# Antibody variants against methylthioribose kinase

The target is methylthioribose kinase from Bacillaceae.

Target sequence: MIQRFILLGEGYTDLYELFEIARTNQRRLLRLVQLDTVISGQKKSSLVVILQPAEPGKLMPLYLSLEGVYPPEEKETERYQLFEQLSHELDAPIHRLEVKPSADFNELELYFQYVIGVLRLNRFIPPLQ

Starting antibody Fv: VH: QVQLVQSGAEVKKPGASVKVSCKASGYDITLYYMHWVRQAPGQGLEWMGRIDPVLGETKYAPRLQDRVTMTRDTSTSTVYMELSSLRSEDTAVYYCARLLSSRKGEGDYWGQGTTVTVSS VL: DVVMTQSPLSLPVTLGQPASISCKSSQSLKFTSGKNGLNWFQQRPGQSPRRLIYEASNRASGVPDRFSGSGSGTDFTLKISRVEAEDVGVYYCMQLFKDPYTFGQGTRLEIK

Backbone model:
Amino acid sequence: MIQRFILLGEGYTDLYELFEIARTNQRRLLRLVQLDTVISGQKKSSLVVILQPAEPGKLMPLYLSLEGVYPPEEKETERYQLFEQLSHELDAPIHRLEVKPSADFNELELYFQYVIGVLRLNRFIPPLQ
Amino acid sequence: QVQLVQSGAEVKKPGASVKVSCKASGYDITLYYMHWVRQAPGQGLEWMGRIDPVLGETKYAPRLQDRVTMTRDTSTSTVYMELSSLRSEDTAVYYCARLLSSRKGEGDYWGQGTTVTVSS
Amino acid sequence: DVVMTQSPLSLPVTLGQPASISCKSSQSLKFTSGKNGLNWFQQRPGQSPRRLIYEASNRASGVPDRFSGSGSGTDFTLKISRVEAEDVGVYYCMQLFKDPYTFGQGTRLEIK
């Protein structure tokens, strides 16, 4: 089984795409994850939709909106309200974790490896086999 | 097969507390909220709140927020609802439930109910 | 809070005849997806509730096709095309659109 981030585009279109991935794949939905971090000097959250593999032993995709949203304790925004609405619609908890800023990493792939490790430690995704 | 099995009936005096358990089997409780709903005799259903069993985070109905506590033990796949400062109007059947499933075609699931009677 | 209002509250019906239950919400229950956060539940005497309809119009697994749901936004209807003896009980609508989740008052269905 391969666990891999799939980075979505930028802006509102990446969030809309992320939420549609969860809705259209709800039978495979594993978790909604909110990664609390710092982006460009501001407290922001990256959003992740994690799906079960389409077939056993295949890719477990982690769809990522890296530029994300402001968390509710920083600022009340329509973008975050849409994420909460998705959680209600799917009756799927939003699982929050704090992570290091992506800017602390020389390469984005190293950041992805770091976050996958954090997700495994918190049992949000299965360990490697 | 999904099952929610609750603890047995309780009789309490006003001012006491009650803690009702709900043991889940047949599914991964980390993927879903667990909800609590109560029903006073001859009355309708009242949503009390929900718990995320992974993080233990809760959302309570405002009417009950200062008296209700929901907890979990993931090692036993069990969630708990505790209601304190009991009053006679808290006499009800208490249900745990997994309400909306993210997997279409699955039913919701309800515990068998726990009768709590508050009398002097 | 979203207020859910059912009518009628008491519904005597002759066996084999249709029944209709209305549920109105104080605000729209429509998600941006276009789906409605509205379920219908049946509670038979002495039993736990069970879901009949989800997302306003979809029958839950194992629910007979004589049950149907319709409506969108603020106005919703549960219909039973031909009432059978086993349909006796109380029917509730519930909104799952926003916290706190709320139920209608219930509609008691009885056979005349």
């Amino acid at each position: 089984m391969i666990q891999r981030f799939i980075l979505l585009g930028e802006g509102y279109t990446d969030l809309y795409e992320l939420f549609e991935i969860a809705r259209t794949n709800q039978r495979r939905l594993l978790r909604l994850v909110q990664l609390d971090t710092v982006i460009s000097g501001q407290k922001k959250s990256s959003l992740v939709v994690i799906l079960q593999p389409a077939e056993p032993g295949k890719l477990m995709p982690l769809y990522l909106s890296l530029e994300g949203v402001y968390p509710p304790e920083e600022k009340e925004t329509e973008r975050y309200q849409l994420f909460e609405q998705l959680s209600h619609e799917l009756d799927a908890p939003i699982h929050r974790l704090e992570v290091k800023p992506s800017a602390d990493f020389n390469e984005l792939e190293l950041y992805f490896q770091y976050v996958i490790g954090v997700l495994r430690l918190n049992r949000f995704i299965p360990p490697l086999q | 097969q999904v099952q929610l099995v609750q603890s047995g009936a309780e009789v309490k005096k006003p001012g006491a507390s009650v803690k009702v358990s709900c043991k889940a089997s047949g599914y991964d409780i980390t993927l879903y909220y667990m909800h609590w709903v109560r029903q006073a005799p001859g009355q309708g259903l009242e949503w009390m709140g929900r718990i995320d069993p992974v993080l233990g985070e809760t959302k309570y109905a405002p009417r009950l927020q200062d008296r209700v506590t929901m907890t979990r033990d993931t090692s036993t796949s069990t969630v708990y609802m505790e209601l304190s400062s009991l009053r006679s109007e808290d006499t009800a059947v208490y249900y745990c439930a997994r309400l909306l499933s993210s997997r279409k075609g699955e039913g919701d699931y309800w515990g068998q109910g726990t009768t709590v009677t508050v009398s002097s | 809070d979203v207020v859910m209002t059912q009518s009628p509250l008491s519904l005597p019906v002759t066996l084999g005849q249709p029944a209709s239950i209305s549920c109105k919400s104080s605000q729209s229950l429509k998600f941006t997806s276009g789906k409605n956060g509205l379920n219908w539940f049946q509670q038979r005497p002495g039993q736990s509730p069970r879901r009949l309809i989800y997302e306003a119009s979809n029958r839950a697994s194992g629910v007979p096709d004589r049950f149907s749901g319709s409506g969108s936004g603020t106005d919703f209807t549960l219909k039973i095309s031909r009432v059978e003896a086993e349909d006796v009980g109380v029917y509730y609508c519930m909104q799952l659109f926003k916290d706190p989740y709320t139920f209608g008052q219930g509609t008691r269905l009885e056979i005349k």

Every structure and binding outcome here is a computed prediction, with no affinity measurement behind it. Numbering is sequential along each chain, with H: marking the heavy chain, L: the light chain and no prefix the target.

## Heavy-chain loops around P93 and H95

The first variant is H:Y33->V, and predicted binding is essentially unchanged. In CDR-H1, the tyrosine lies against D91 and P93, whereas the smaller valine reaches only P93. The hydrogen bond from the H:T30 side chain to R31 also disappears, as does the packing of H:L31 against L30 and H:L55 against H95. The contacts do not explain why this costs so little. The starting design remains the parent sequence, on which swaps are made until a variant outperforms it.

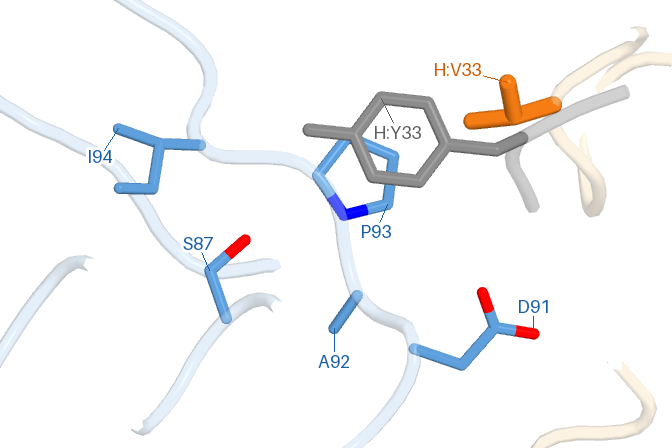
H:Y33->V is shown near D91 and P93, with the old side chain in gray, the new one in orange and target residues in blue. Each close-up shows one of several predicted models, with close polar atoms joined by dashes; only those that persist from model to model count as bonds in the text.

H:L55->Q, in CDR-H2, gives a large predicted gain. Glutamine keeps the leucine's contacts with H95 and F124 and adds a hydrogen bond to the backbone of R96, in a target strand. The likely advantage is that its methylene groups can still pack while its amide satisfies a polar backbone group, which leucine cannot do. This variant becomes the parent sequence.

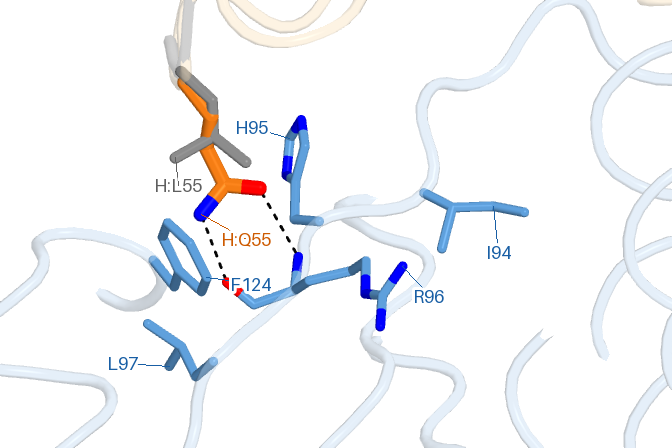
H:L55->Q is shown with target residues H95, R96 and F124.

With H:T30->Y + H:L99->N, predicted binding is sharply reduced. H:T30 hydrogen-bonds to R31 through both backbone and side chain, and tyrosine retains only the backbone bond. In CDR-H3, H:99 only grazes D91 as either residue, while H:S101 gains contact with D91. Losing the threonine hydroxyl may matter, but this pair alone cannot apportion the loss.

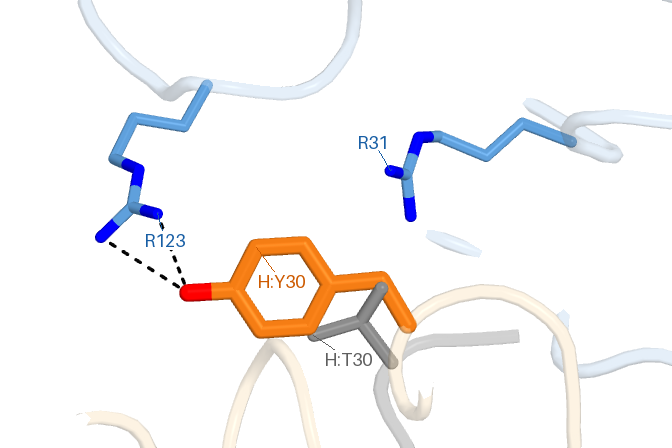
H:T30->Y is shown with target residues R31 and R123.

## Both chains along Q85 to P93

L:F97->Y leaves predicted binding about where it was. Either ring in this CDR-L3 position makes only glancing contact with Q85 and H88, so the added hydroxyl appears to find no useful partner. The parent sequence keeps phenylalanine.

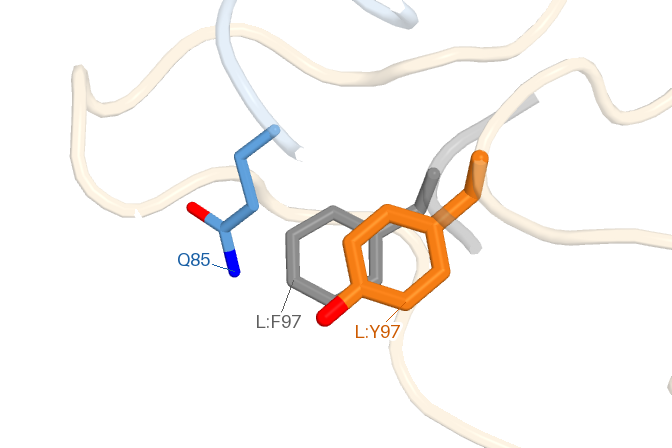
L:F97->Y is shown beside target residue Q85.

The variant H:R50->T + L:S33->H underperforms by a wide margin in silico. In the parent sequence, H:R50 brushes H88, while L:S33 in CDR-L1 rests against R23 and hydrogen-bonds to E89. The variant cannot be placed reliably on the target, so its contacts are unknown. Histidine might crowd a site suited to serine, but removing the arginine could also be responsible.

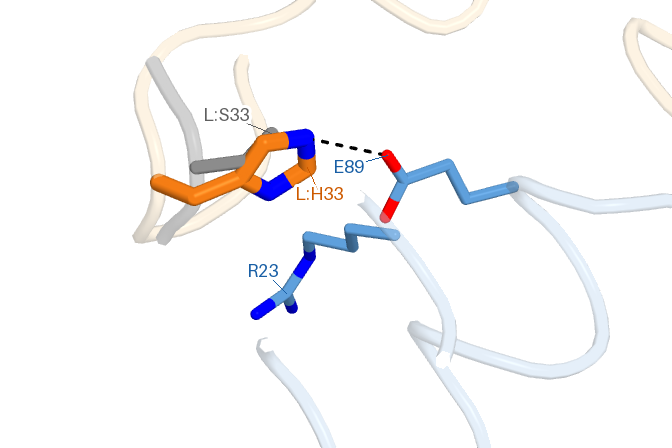
L:S33->H is shown with target residues R23 and E89.

On its own, H:L99->N produces a predicted loss. Asparagine, like leucine, scarcely reaches D91, and new contacts from H:S101 to D91 and H:K104 to Q26 do not account for the decline. Leucine may help support the loop. The loss is smaller than with H:T30->Y + H:L99->N, suggesting that the tyrosine adds damage in that pair.

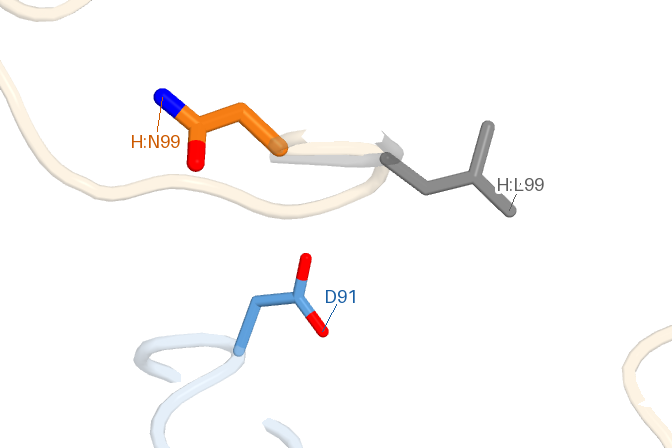
H:L99->N is shown beside target residue D91.

Predicted binding is reduced by H:Y33->L. In the current parent sequence the tyrosine spans D91, A92 and P93, and leucine loses A92. Reduced coverage is an incomplete explanation, however, because valine touches less still and is tolerated in the starting design.

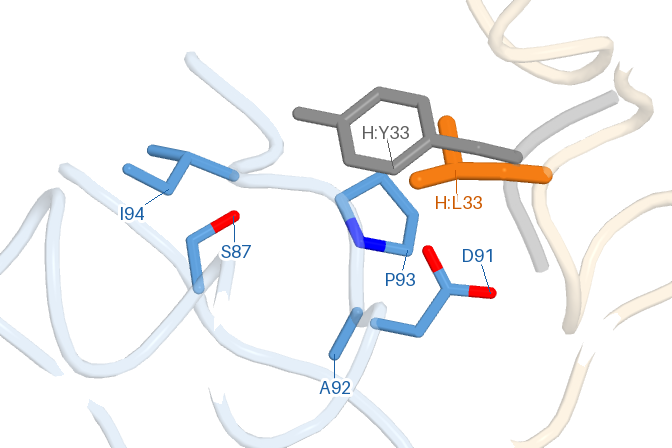
H:Y33->L is shown with target residues D91, A92 and P93.

## CDR-H3 near Q26 and R27

H:R103->D improves predicted binding. Arginine lies against L29, whereas aspartate forms a salt bridge with R27, so a negative charge plausibly suits this spot better than a positive one. Nearby, H:S102 gains a hydrogen bond to Q26, and H:K104 gains one to the D91 backbone. Farther away, L:T32 exchanges a bond to Q85 for one to R23, and H:Y33 loses contact with A92. The swap joins H:L55->Q in the parent sequence.

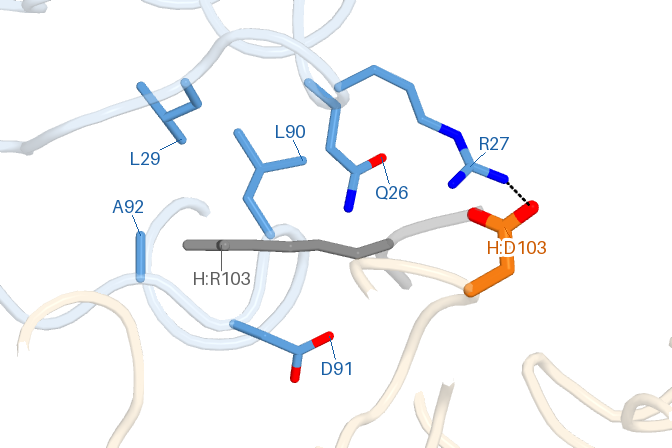
H:R103->D is shown with target residues Q26, R27 and L29.

A predicted loss follows H:G105->T. Glycine has no persistent target contact, and threonine only just reaches R27. H:Y33 regains A92, but the bonds from H:K104 to D91 and L:T32 to R23 disappear, L:F97 leaves Q85, and L:E55 comes near the similarly charged E89. Glycine may permit a loop shape that a branched side chain resists.

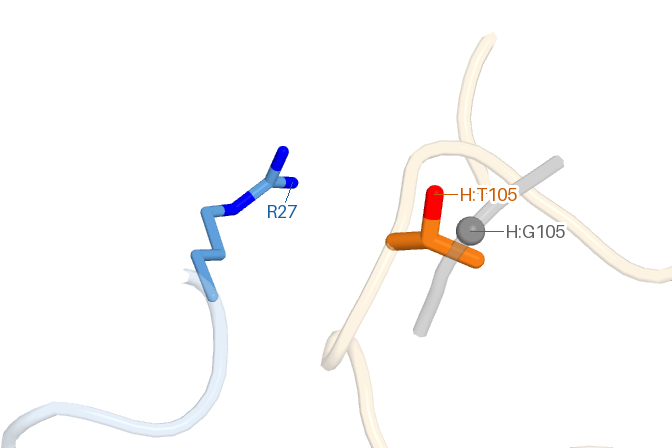
H:G105->T is shown beside target residue R27.

For H:S102->H + H:G105->W, the predicted loss is large. Serine hydrogen-bonds to Q26 and D91; histidine keeps the Q26 bond and lies against Q26 and L90, but gives up D91. Tryptophan settles against R27. Meanwhile H:L100 and H:K104 lose their hold on D91, and L:F97 loses Q85. The added bulk seems to disturb the loop's fit around D91, though neither swap can be blamed separately.

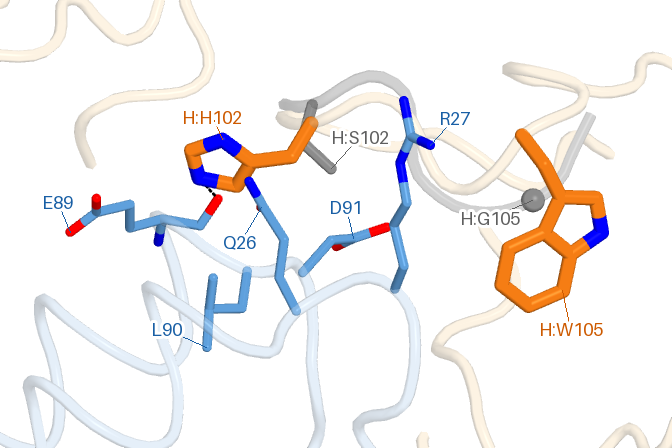
H:S102->H + H:G105->W is shown with target residues Q26, R27, L90 and D91.

## Around the H88 helix and the D91 loop

H:Y33->F greatly reduces predicted binding. The parent tyrosine now contacts only P93, while phenylalanine covers D91, A92 and P93; elsewhere, L:F97 loses Q85. These contacts do not explain so large a loss. The missing hydroxyl is a tempting cause, but valine also lacks it and is neutral in an earlier background.

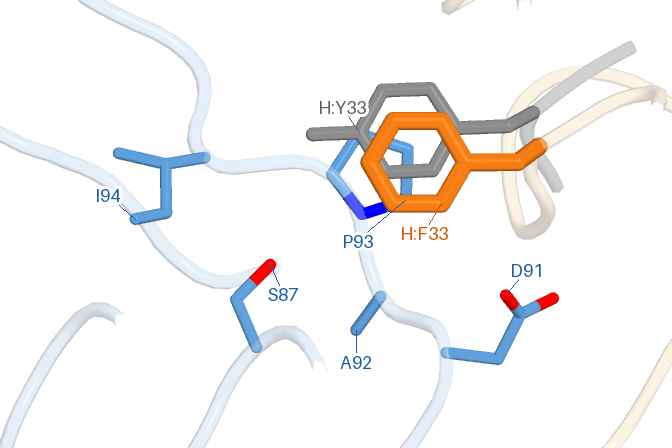
H:Y33->F is shown with target residues D91, A92 and P93.

The CDR-L3 swap L:L96->I underperforms the parent sequence in silico. Both isomers sit at the edge of contact with H88, but the variant loses the bond from H:S101 to the E89 backbone and the packing of L:F97 against Q85. Moving the side-chain branch may act indirectly, by displacing neighbouring residues.

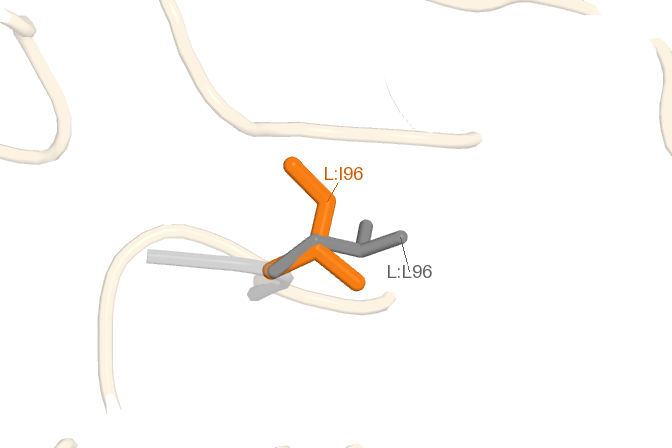
L:L96->I is shown with no target residue close enough to draw.

Together, L:F31->R + L:F97->K lower predicted binding. The L:F31 ring lies along the target helix at Q85, H88 and E89, whereas arginine retains only E89. Lysine at L:97 gives up Q85 and merely skims H88. H:R50 gains a hydrogen bond to H88, but L:Y101 loses its own, L:T32 releases R23, and H:Q55 shifts its packing from F124 to R96. Flexible cations probably cover this helix less well than rings, although the swaps are not tested separately.

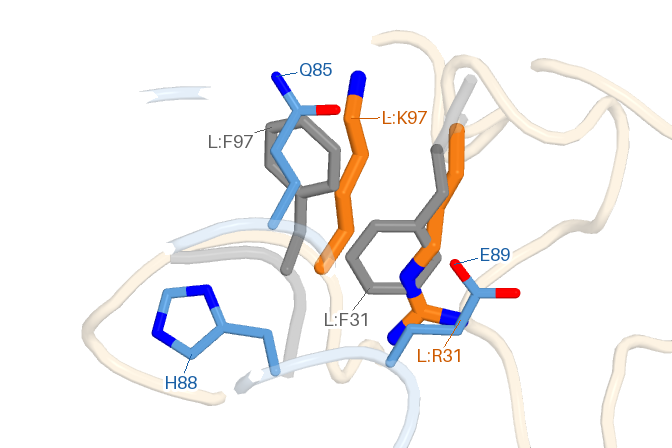
L:F31->R + L:F97->K is shown with target residues Q85, H88 and E89.

H:S102->Y brings a predicted loss. Tyrosine rests against Q26 and L90 but makes none of serine's hydrogen bonds. H:K104 also loses its bond to D91 and L:F97 its contact with Q85, while H:Y33 gains A92. As in the histidine-containing variant, ring packing appears to be a poor substitute for a small polar residue that lets the loop approach D91.

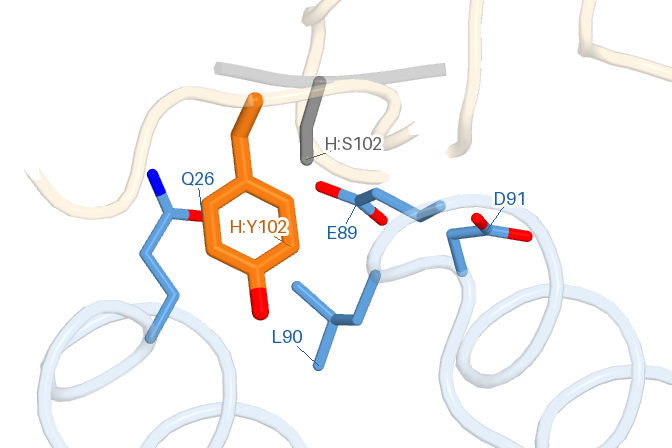
H:S102->Y is shown with target residues Q26, L90 and D91.

With L:L96->H, predicted binding is reduced. Where leucine hardly meets H88, histidine bonds to its backbone and lies against E89. Further bonds form from the L:F97 backbone to H88 and from L:Y101 to D91, and H:Y33 gains A92. However, H:S101 loses its bond to the H88 backbone, H:L100 leaves D91, and H:Q55 leaves F124. Both swaps at L:96 thus cost H:S101 a hydrogen bond, suggesting that leucine helps position CDR-H3.

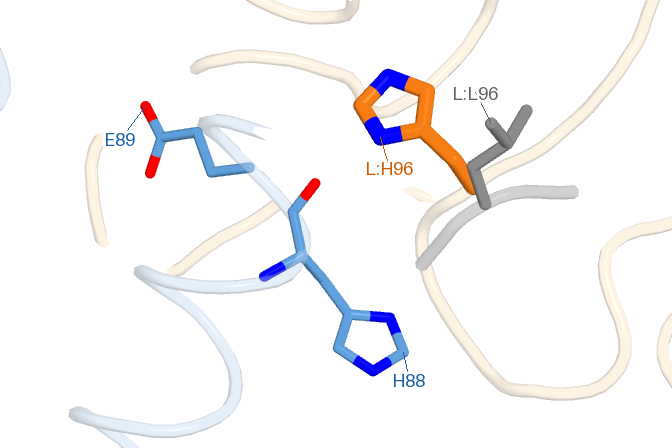
L:L96->H is shown with target residues H88 and E89.

The variant H:V54->L + H:K104->R outperforms the parent sequence in silico. Leucine contacts H95 and F124, just as valine does. Arginine preserves lysine's bond to the D91 backbone and adds packing against L29, L90 and A92, while L:T32 loses R23 and L:F97 loses Q85. The broad guanidinium group offers a plausible explanation, but the larger leucine may contribute too. Both swaps are carried forward.

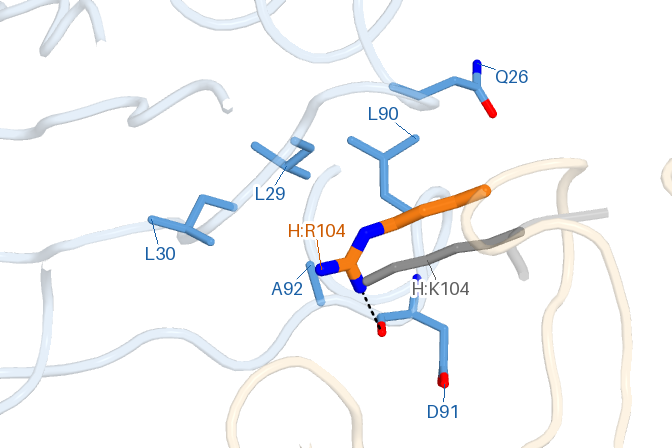
H:K104->R is shown with target residues L29, L90, D91 and A92.

## The interface as a whole

The best design of the series combines H:V54->L + H:L55->Q + H:R103->D + H:K104->R. Its predicted binding is greatly improved over the start, and its interface is modelled with confidence.

Final sequence: VH: QVQLVQSGAEVKKPGASVKVSCKASGYDITLYYMHWVRQAPGQGLEWMGRIDPLQGETKYAPRLQDRVTMTRDTSTSTVYMELSSLRSEDTAVYYCARLLSSDRGEGDYWGQGTTVTVSS VL: DVVMTQSPLSLPVTLGQPASISCKSSQSLKFTSGKNGLNWFQQRPGQSPRRLIYEASNRASGVPDRFSGSGSGTDFTLKISRVEAEDVGVYYCMQLFKDPYTFGQGTRLEIK

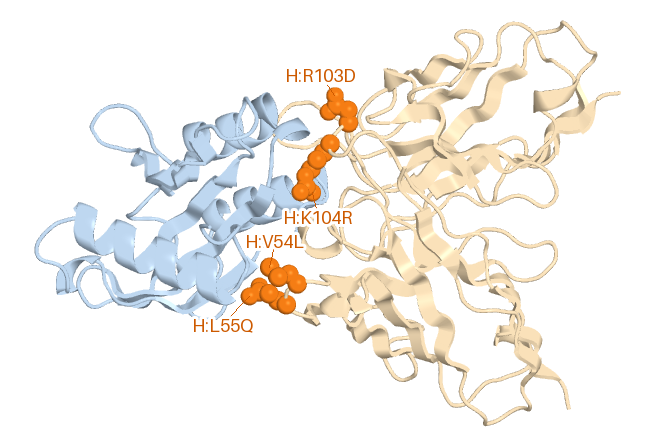
The final complex is shown with the target in pale blue, the binder in pale orange and side chains that differ from the start as orange spheres.

At H95, R96 and F124, the predictions favor an aliphatic residue at H:54 beside a glutamine at H:55 that both packs and bonds to the target backbone. In CDR-H3, they favor small polar serines at H:101 and H:102, an acid at H:103 facing R27, and a long basic side chain at H:104 reaching the D91 backbone. Arginine there is supported only together with H:L54.

The favored design also keeps H:T30 bonded to R31, H:D52 bonded to H95 and H:Y33 over P93. Along the H88 helix, it retains the aromatic L:F31 and L:Y101, with the small L:S33 bonded to E89.

The predictions argue against rings at H:102, added bulk at H:G105, and leucine or phenylalanine at H:33. They also favor keeping the leucines at H:99 and L:96, although these hardly touch the target. Extra contacts bring no predicted benefit in the variants where CDR-H3 loses hydrogen bonds to the stretch from H88 to D91.